The starting design is an antibody Fv that sits against a largely acidic face of its target, a bacterial cupin type-2 domain-containing protein. Nothing here was measured in an assay: structures and effects on binding are all model predictions.

Starting design: VH: QVELVQSGAEVKKPGESLKISCKGSGYKFRRPSVGWVRQAPGKGLEWMGIIAMFSSNTRYSPSFQGQVTISADKSISTAYLQWSSLKASDTAMYYCATSKLSSQPLDYWGQGTLVTVSS VL: DIALTQPASVSGSPGQSITISCTGTSSDIEELDSVSWYQQHPGKAPKLMIYDEDLRPSGVSNRFSGSKSGNTASLTISGLQAEDEADYYCSSYNEDREIKVFGGGTKLTVL

Target: MKILLKSVILFCMCISFQTINAQDKTYTIEDCVNTFSKDEAIPTKVGYQYWFADKDFLDGRTLKLSVVAPGKSTHAPHQHHEDEFFYVLEGTAKFYLNGKEVVVEANTSLYCPPNSMHGISNAGAIELKYLVIKKYEKQ

Predicted structure:
Amino acid sequence: MKILLKSVILFCMCISFQTINAQDKTYTIEDCVNTFSKDEAIPTKVGYQYWFADKDFLDGRTLKLSVVAPGKSTHAPHQHHEDEFFYVLEGTAKFYLNGKEVVVEANTSLYCPPNSMHGISNAGAIELKYLVIKKYEKQ
Amino acid sequence: QVELVQSGAEVKKPGESLKISCKGSGYKFRRPSVGWVRQAPGKGLEWMGIIAMFSSNTRYSPSFQGQVTISADKSISTAYLQWSSLKASDTAMYYCATSKLSSQPLDYWGQGTLVTVSS
Amino acid sequence: DIALTQPASVSGSPGQSITISCTGTSSDIEELDSVSWYQQHPGKAPKLMIYDEDLRPSGVSNRFSGSKSGNTASLTISGLQAEDEADYYCSSYNEDREIKVFGGGTKLTVL
């Protein structure tokens, strides 16, 4: 009976410690609202990007706006172990996945499976605007 | 207009503690990061580390890990650099600087805080 | 460990062009990433001049340009002027380790 009580107390202390660590981040409603601002946008060689949520806001999960000039892309198709989504807000995108391509318009979700060779480029005559939703595993 | 105002110069003895501050204003970024850079007299710049003001997530140069503590109070837009026990080799100018994200360049710099540690 | 090597000093005459190099010296790096350049006048805080290898912040003269090839980045100052006399530092960001490093600095003298 005494050994069981000591084990329960130690176990509860360990649980409490882990629970406290998991609750270190507190968010207000104002923290959860992020309105695009051109002044906060980061210029790129082909347009600009804006991070609604970066790695330090969430547990590695990010939400980024990419804006890309006609005929351009931020990079060539690439591969990584994290999956991701693109969501086309405006313009015409060419989506590449594992040797195949498709051209899509706004209001289209594009999924990049883990370890896939994937890319997105502007196939239209206006700026391509799309969201990138990804979780980075190396923090 | 972004401004970073650092606390005033410090003259200390070895073994004393110290906490210096960097207060920001005029940010156009909702969640800036604040980096700390050391410059010993007559020497180059050394990146010490950076803090994301929103989350208080910190990153240290390997050369400074365990040597200093970087912290922040986002409610007053202030970052801190702290020593528990100063050494004579800590004599240097200390700059704070902001970036849009921890990975981005240091675009706005404070005026510097001169720390002198002598017997 | 990442180290960035710069020449200790360079010099030039007004109107000339000069180039300052910045080379990665770690065997773990085959290519520099996210290279920035900072200018520091005596007694002043550093100022960001170039980022992402070749982009200029607003308000920085187009006399300043940057480039990168493999593990070497370069800052070029054309039409050299007396006020360009300063110390120049390169910096690189390692995404995997999430740290920055500075080069040792280059003193530019305008003769």
């Amino acid at each position: 009976m005494k050994i069981l009580l000591k084990s329960v107390i130690l176990f509860c202390m360990c649980i409490s410690f882990q629970t406290i660590n998991a609750q270190d981040k507190t968010y207000t409603i104002e923290d959860c609202v992020n309105t695009f601002s051109k002044d906060e946008a980061i210029p790129t060689k082909v347009g600009y990007q804006y991070w609604f949520a970066d790695k330090d806001f969430l547990d590695g999960r990010t939400l980024k706006l990419s804006v890309v000039a006609p005929g351009k892309s931020t990079h060539a198709p690439h591969q990584h172990h994290e999956d991701e989504f693109f969501y086309v807000l405006e313009g015409t995108a060419k989506f590449y996945l594992n040797g195949k391509e498709v051209v899509v318009e706004a209001n289209t979700s594009l999924y990049c499976p883990p370890n896939s060779m994937h890319g997105i480029s502007n196939a239209g005559a206006i700026e391509l605007k799309y969201l990138v939703i990804k979780k980075y595993e190396k923090q | 207009q972004v401004e970073l105002v650092q606390s005033g110069a410090e003259v200390k003895k070895p073994g004393e503690s110290l906490k210096i501050s960097c207060k920001g204003s005029g940010y156009k970024f909702r969640r800036p990061s604040v980096g700390w850079v050391r410059q010993a007299p007559g020497k180059g710049l050394e990146w010490m580390g950076i803090i994301a003001m929103f989350s208080s997530n910190t990153r240290y140069s390997p050369s400074f890990q365990g040597q200093v503590t970087i912290s922040a109070d986002k409610s007053i837009s202030t970052a801190y650099l702290q020593w528990s026990s100063l050494k004579a080799s800590d004599t240097a100018m200390y700059y704070c600087a902001t970036s849009k994200l921890s990975s981005q360049p240091l675009d706005y710099w404070g005026q510097g805080t001169l720390v002198t540690v002598s017997s | 460990d990442i180290a960035l090597t710069q020449p200790a000093s360079v010099s030039g005459s007004p109107g000339q062009s000069i180039t300052i190099s910045c080379t990665g010296t770690s065997s773990d790096i085959e290519e520099l990433d996210s290279v920035s350049w900072y200018q520091q006048h005596p007694g002043k805080a550093p100022k960001l001049m170039i980022y992402d290898e070749d982009l200029r912040p607003s308000g920085v003269s187009n006399r300043f340009s940057g480039s990168k090839s493999g593990n070497t980045a370069s800052l070029t100052i054309s039409g050299l002027q007396a006020e360009d006399e300063a110390d120049y530092y390169c910096s690189s960001y390692n995404e995997d380790r999430e740290i920055k490093v500075f080069g040792g600095g280059t003193k530019l003298t305008v003769l």

Numbering is sequential along each chain. Binder residues are marked VH or VL, and unmarked residues belong to the target.

In CDR-H1, VH Phe29 rests on Glu40, while VH Arg30 and VH Arg31 hydrogen-bond to the target backbone. CDR-H2 gathers around Asp56 and Phe57, CDR-H3 lies over Ile42, Trp51 and Asp54, and VL Glu95 and VL Glu98 form salt bridges with Lys55.

## VH P32R + N57R

VH Pro32 has no steady target contact, and VH Asn57 hydrogen-bonds to Asp56. What happens when both become arginine?

Predicted affinity is higher, making this the best design so far. VH Arg32 forms a salt bridge with Glu40, and VH Arg57 with Asp56. Positive charge probably suits these acidic sites, though neither mutation is tested alone.

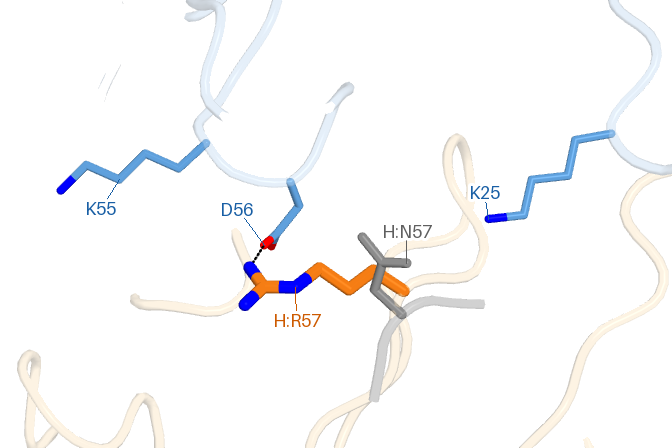
VH N57R near target Lys25, Lys55 and Asp56, with the old side chain gray, the new one orange and target residues blue. Only one of the repeated predictions is pictured each time, with dashes for its possible hydrogen bonds; only those that persist from model to model count as bonds in the text.

## VH L101V + VL L55I

VH Leu101 nestles against Ile42, Trp51 and Asp54, while VL Leu55 grazes Pro43. How do other branched, nonpolar side chains fare?

The mutant ranks about level and is not kept. VH Val101 loses Ile42, and VL Ile55 stays peripheral. Elsewhere, VH Lys28 gains hydrogen bonds and VH Arg59 loses its salt bridge, so gains and losses may cancel.

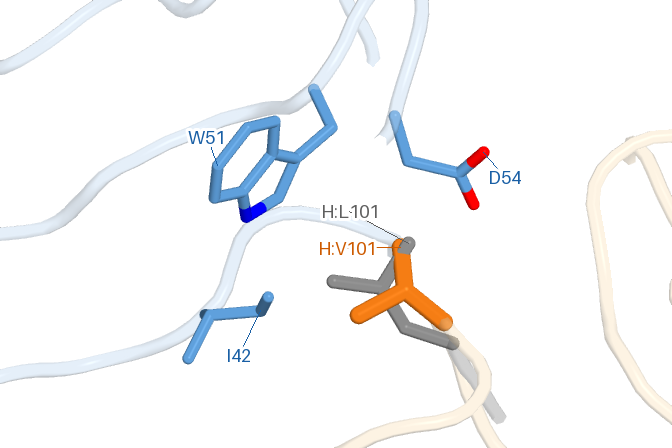
VH L101V with target Ile42, Trp51 and Asp54.

## VH R57D + R59N

Both arginines form salt bridges with Asp56. What follows when an acid and a neutral amide replace them?

Predicted affinity is far lower. The model cannot place the binder reliably, so the new contacts are unknown. Removing positive charge while adding an acid near Asp56 plausibly turns attraction into repulsion.

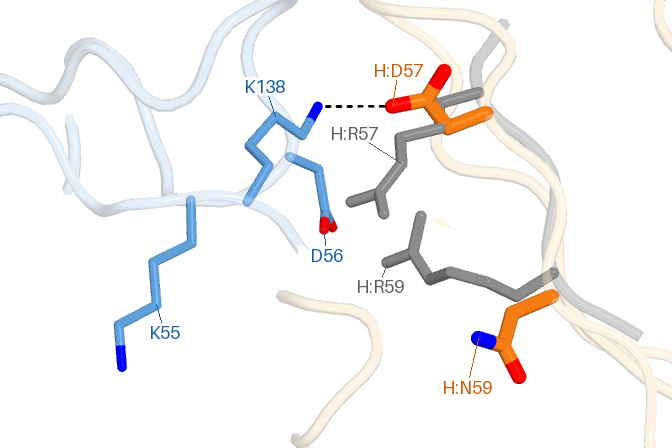
VH R57D + R59N with target Lys55, Asp56 and Lys138.

## VH R30K + K100I

In the best design so far, VH Arg30 pairs with Asp31. VH Lys100 hydrogen-bonds to the backbone of Asp39 and Ala41 and lies along Glu40 to Ile42. What do lysine and isoleucine, respectively, do here?

The mutant comes out behind in the prediction. VH Lys30 finds no lasting partner despite keeping the charge, and VH Ile100, whose side chain cannot donate hydrogen bonds, touches only Ile42. Either loss could be responsible.

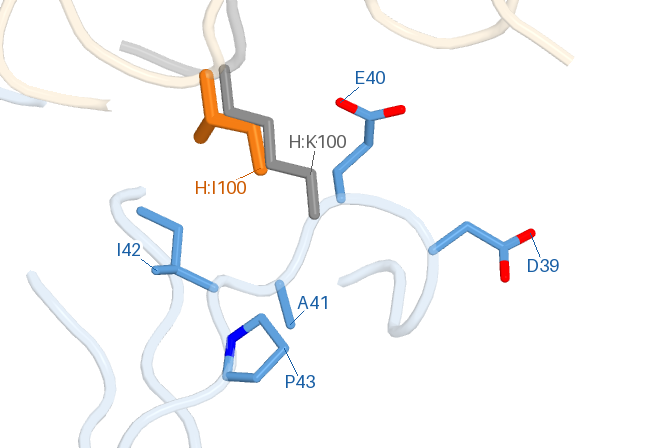
VH K100I with target Asp39 through Pro43.

## VH R57D

VH Arg57 lies against Asp56 in a salt bridge. What does reversing this charge alone do?

It is predicted to diminish binding, though less than when paired with VH R59N. VH Asp57 sits close to Asp56, and the VH Arg59 salt bridge disappears too. Repulsion between the acids is the likely cause.

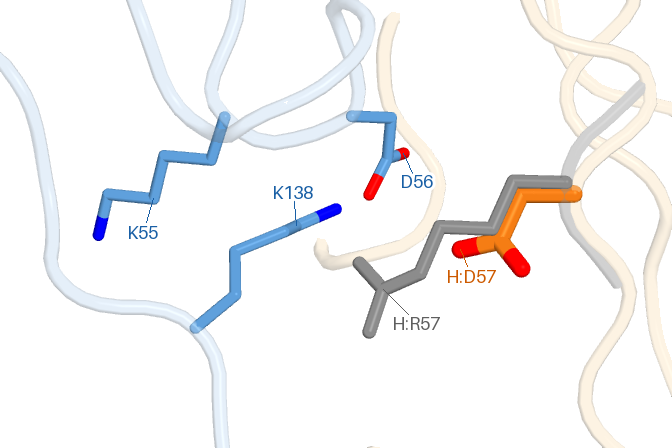
VH R57D with target Lys55, Asp56 and Lys138.

## VH R30I + K100G

VH Arg30 engages Asp31, and VH Lys100 holds the stretch from Asp39 to Ile42. What if they become isoleucine and glycine?

This mutant ranks far lower, with no dependable binding pose. Both positive charges are gone, and glycine may also loosen CDR-H3, but the effects cannot be separated.

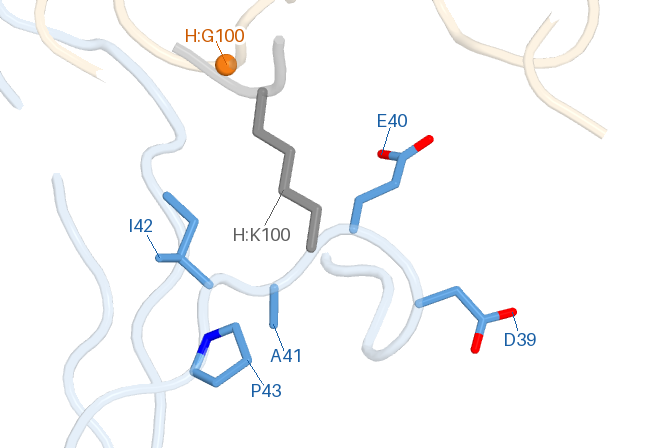
VH K100G with target Asp39 through Pro43.

## VH S102L

VH Ser102 in CDR-H3 hydrogen-bonds to Asp56. How does a larger, nonpolar leucine compare?

Predicted affinity is lower. VH Leu102 only brushes Asp56, and VH Arg59 loses its salt bridge. Leucine offers a carboxylate no hydrogen bond, which probably accounts for part of the cost.

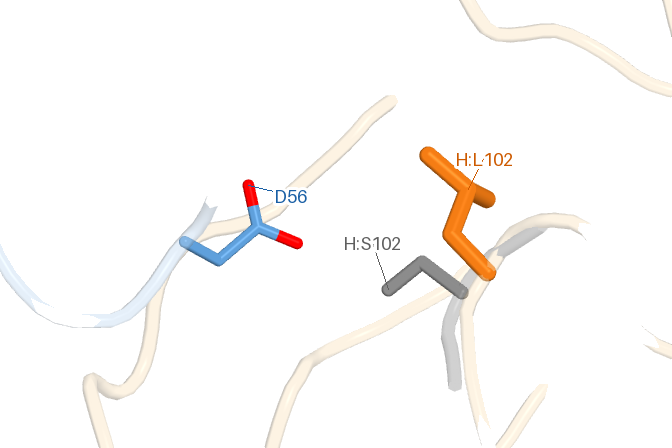
VH S102L with target Asp56.

## VH S55N + L101N

VH Ser55 hydrogen-bonds to the Asp56 backbone, and VH Leu101 covers Ile42, Trp51 and Asp54. What comes of asparagine at both positions?

The mutant falls far behind in the prediction, and its placement is too uncertain to read contacts. A polar amide may suit Ile42 and Trp51 poorly, or the serine's site may lack room for a larger residue.

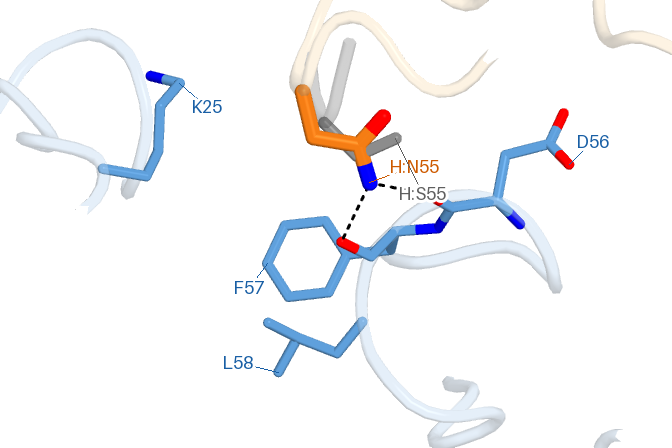
VH S55N with target Lys25, Asp56, Phe57 and Leu58.

## VH F54L

VH Phe54 in CDR-H2 presses against Tyr27, Asp31 and Phe57. What is the effect of trading its ring for leucine?

The mutation is predicted to boost binding and is carried forward. VH Leu54 keeps Asp31 and Phe57 but leaves Tyr27. Framework residue VH Lys74 gains a salt bridge with Asp31, and VH Arg31 a hydrogen bond to the Glu30 backbone. The smaller side chain may let these neighbours settle closer.

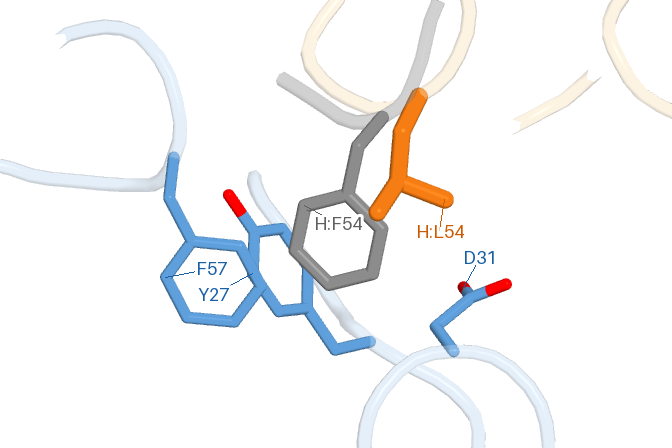
VH F54L with target Tyr27, Asp31 and Phe57.

## VH K28H + Q104L

VH Lys28 hydrogen-bonds to the Thr35 backbone and touches Ser37 and Glu40, while VH Gln104 rests on Ile42. Where do histidine and leucine leave the design?

Predicted affinity is essentially unchanged, and neither mutation is kept. VH His28 hydrogen-bonds to Ser37 instead, and VH Leu104 still meets Ile42. The replacements seem to do similar jobs, although a salt bridge from VL Asp52 to Lys45 is lost.

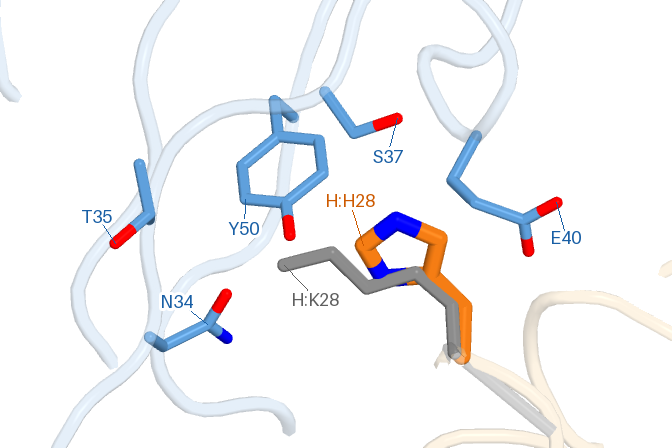
VH K28H with target Asn34, Thr35, Ser37, Glu40 and Tyr50.

## VH R31N + VL E95Y

VH Arg31 hydrogen-bonds to the backbone of Glu30, Asp31 and Val33 and leans on Asn34. VL Glu95 pairs with Lys55. How do asparagine and tyrosine perform in their places?

The mutant ranks lower. VH Asn31 only skims Asn34 and Tyr50, and VL Tyr95 makes no stable contact. Asparagine is probably too short to reach that backbone, though the lost salt bridge may matter too.

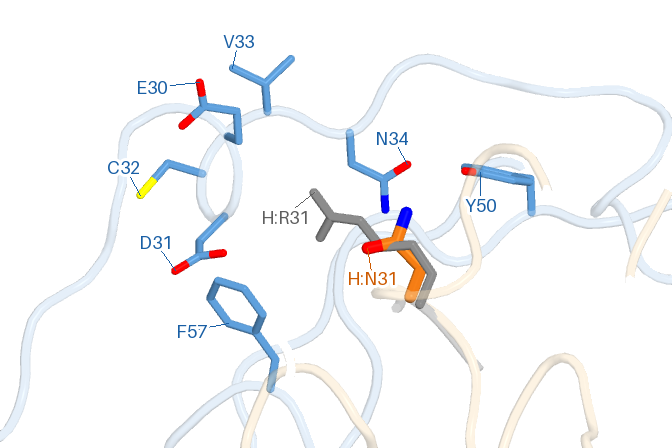
VH R31N with target Glu30 through Asn34, Tyr50 and Phe57.

## VH S33Y + R57V

VH Ser33 has no consistent partner, while VH Arg57 forms a salt bridge with Asp56. What happens with tyrosine at the first site and valine at the second?

The pair comes out ahead in the prediction, giving a new best design so far. VH Tyr33 lies against Asp54 and Asp56 and hydrogen-bonds to both, while VH Val57 still touches Asp56. VL Glu98 gains a salt bridge with Lys55, though VH Ser102 loses its hydrogen bond. The tyrosine may more than repay the lost arginine, but the mutations arrive together.

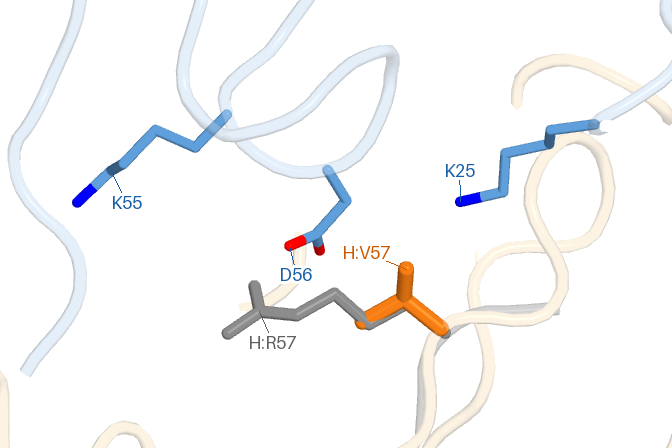
VH R57V with target Lys25, Lys55 and Asp56.

## VH R59K

VH Arg59 forms a salt bridge with Asp56. Does it matter which basic residue sits here?

The prediction is about even, so arginine stays. VH Lys59 makes the same bridge, suggesting that either positive group serves, although VL Glu98 parts from Lys55.

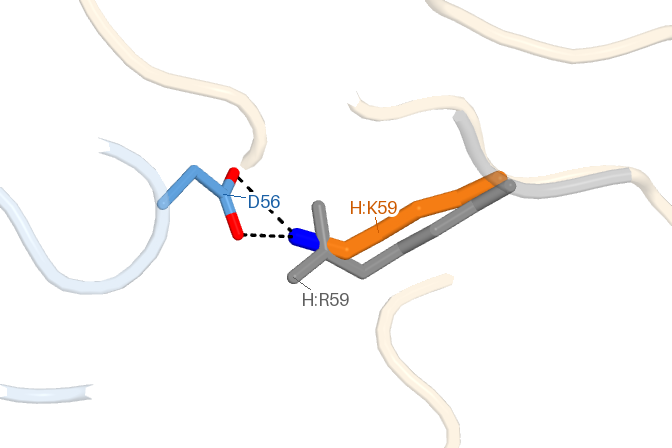
VH R59K with target Asp56.

## VH Y33N

VH Tyr33 touches and hydrogen-bonds to Asp54 and Asp56. What does a smaller polar residue do?

Predicted affinity is lower. VH Asn33 hardly reaches Asp56, and the links from VH Lys100 to Asp39 and VL Glu98 to Lys55 vanish. Tyrosine's length and ring surface appear to matter.

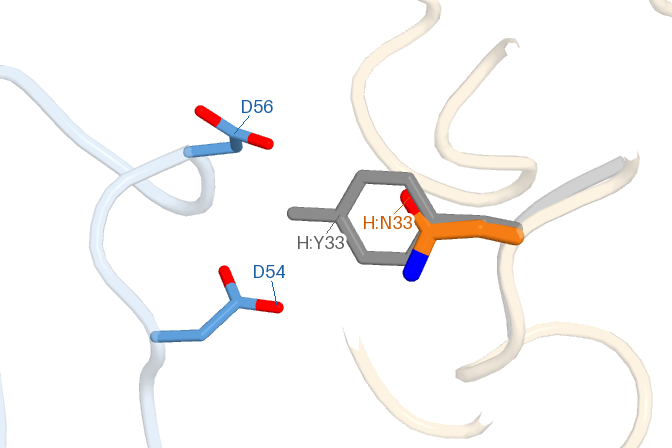
VH Y33N with target Asp54 and Asp56.

## VH L54E

VH Leu54 sits against Asp31 and Phe57. How does glutamate fare there?

It ranks lower. VH Glu54 still touches Phe57 but brings a negative charge close to Asp31, which likely repels it.

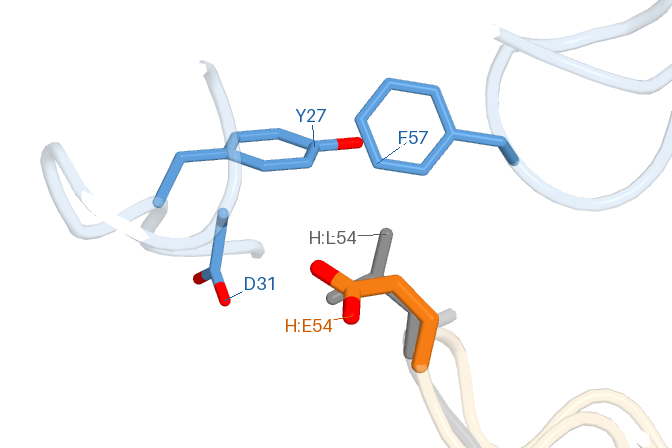
VH L54E with target Tyr27, Asp31 and Phe57.

## VH L54F + V57I

VH Leu54 contacts Asp31 and Phe57, and VH Val57 contacts Asp56. What does extra bulk at both sites bring?

Together they are predicted to diminish binding. VH Phe54 regains Tyr27 and VH Ile57 keeps Asp56, so the contacts do not explain the drop. It does agree with the earlier preference for leucine at VH position 54, though isoleucine may contribute.

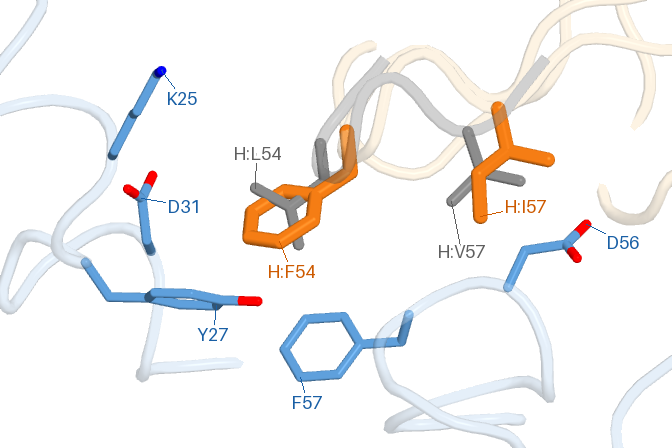
VH L54F + V57I with target Lys25, Tyr27, Asp31, Asp56 and Phe57.

## VH Y33N + L101K

VH Tyr33 engages Asp54 and Asp56, and VH Leu101 meets Ile42, Trp51 and Asp54. What results when asparagine and lysine replace them?

Predicted affinity is far lower. VH Asn33 has no steady contact, and VH Lys101 touches Ile42 and Trp51 without pairing with Asp54. The drop exceeds that of VH Y33N alone, suggesting that a charge on this nonpolar patch adds a cost.

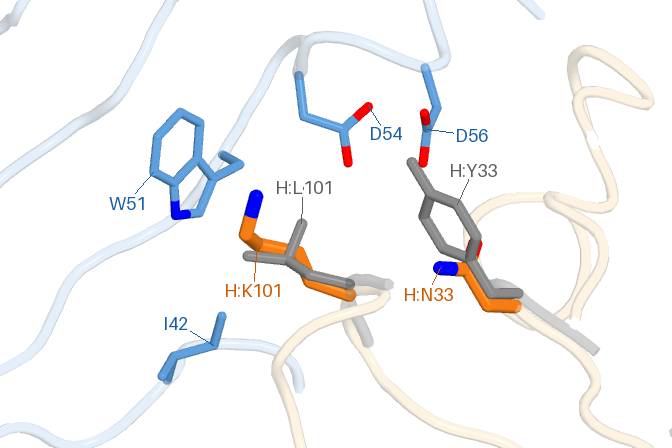
VH Y33N + L101K with target Ile42, Trp51, Asp54 and Asp56.

## The design and its target

The best design overall carries VH P32R + S33Y + F54L + N57V. It ranks far higher than the start, and its interface is predicted with confidence.

Final design: VH: QVELVQSGAEVKKPGESLKISCKGSGYKFRRRYVGWVRQAPGKGLEWMGIIAMLSSVTRYSPSFQGQVTISADKSISTAYLQWSSLKASDTAMYYCATSKLSSQPLDYWGQGTLVTVSS VL: DIALTQPASVSGSPGQSITISCTGTSSDIEELDSVSWYQQHPGKAPKLMIYDEDLRPSGVSNRFSGSKSGNTASLTISGLQAEDEADYYCSSYNEDREIKVFGGGTKLTVL

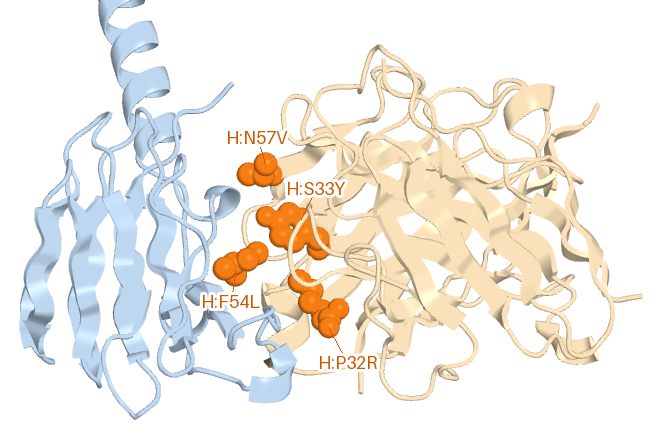
The final complex, with the target pale blue, the binder pale orange and side chains that differ from the start as orange spheres.

The predictions favor a binder that meets the target's acids with positive charge: VH Arg30 and VH Lys74 at Asp31, VH Arg32 at Glu40, and arginine or lysine at VH position 59 for Asp56. They also favor long hydrogen-bond donors, with VH Tyr33 spanning Asp54 and Asp56 and, judging from paired mutations, VH Arg31 and VH Lys100 reaching the target backbone.

Moderately sized nonpolar side chains suit the rest: leucine at VH position 54 against Phe57, leucine or perhaps valine at VH position 101 against Trp51, and valine at VH position 57 alongside VH Tyr33. The predictions argue against acids beside Asp31 or Asp56, against shortening the long donors, and against polar or charged residues facing Ile42 and Trp51.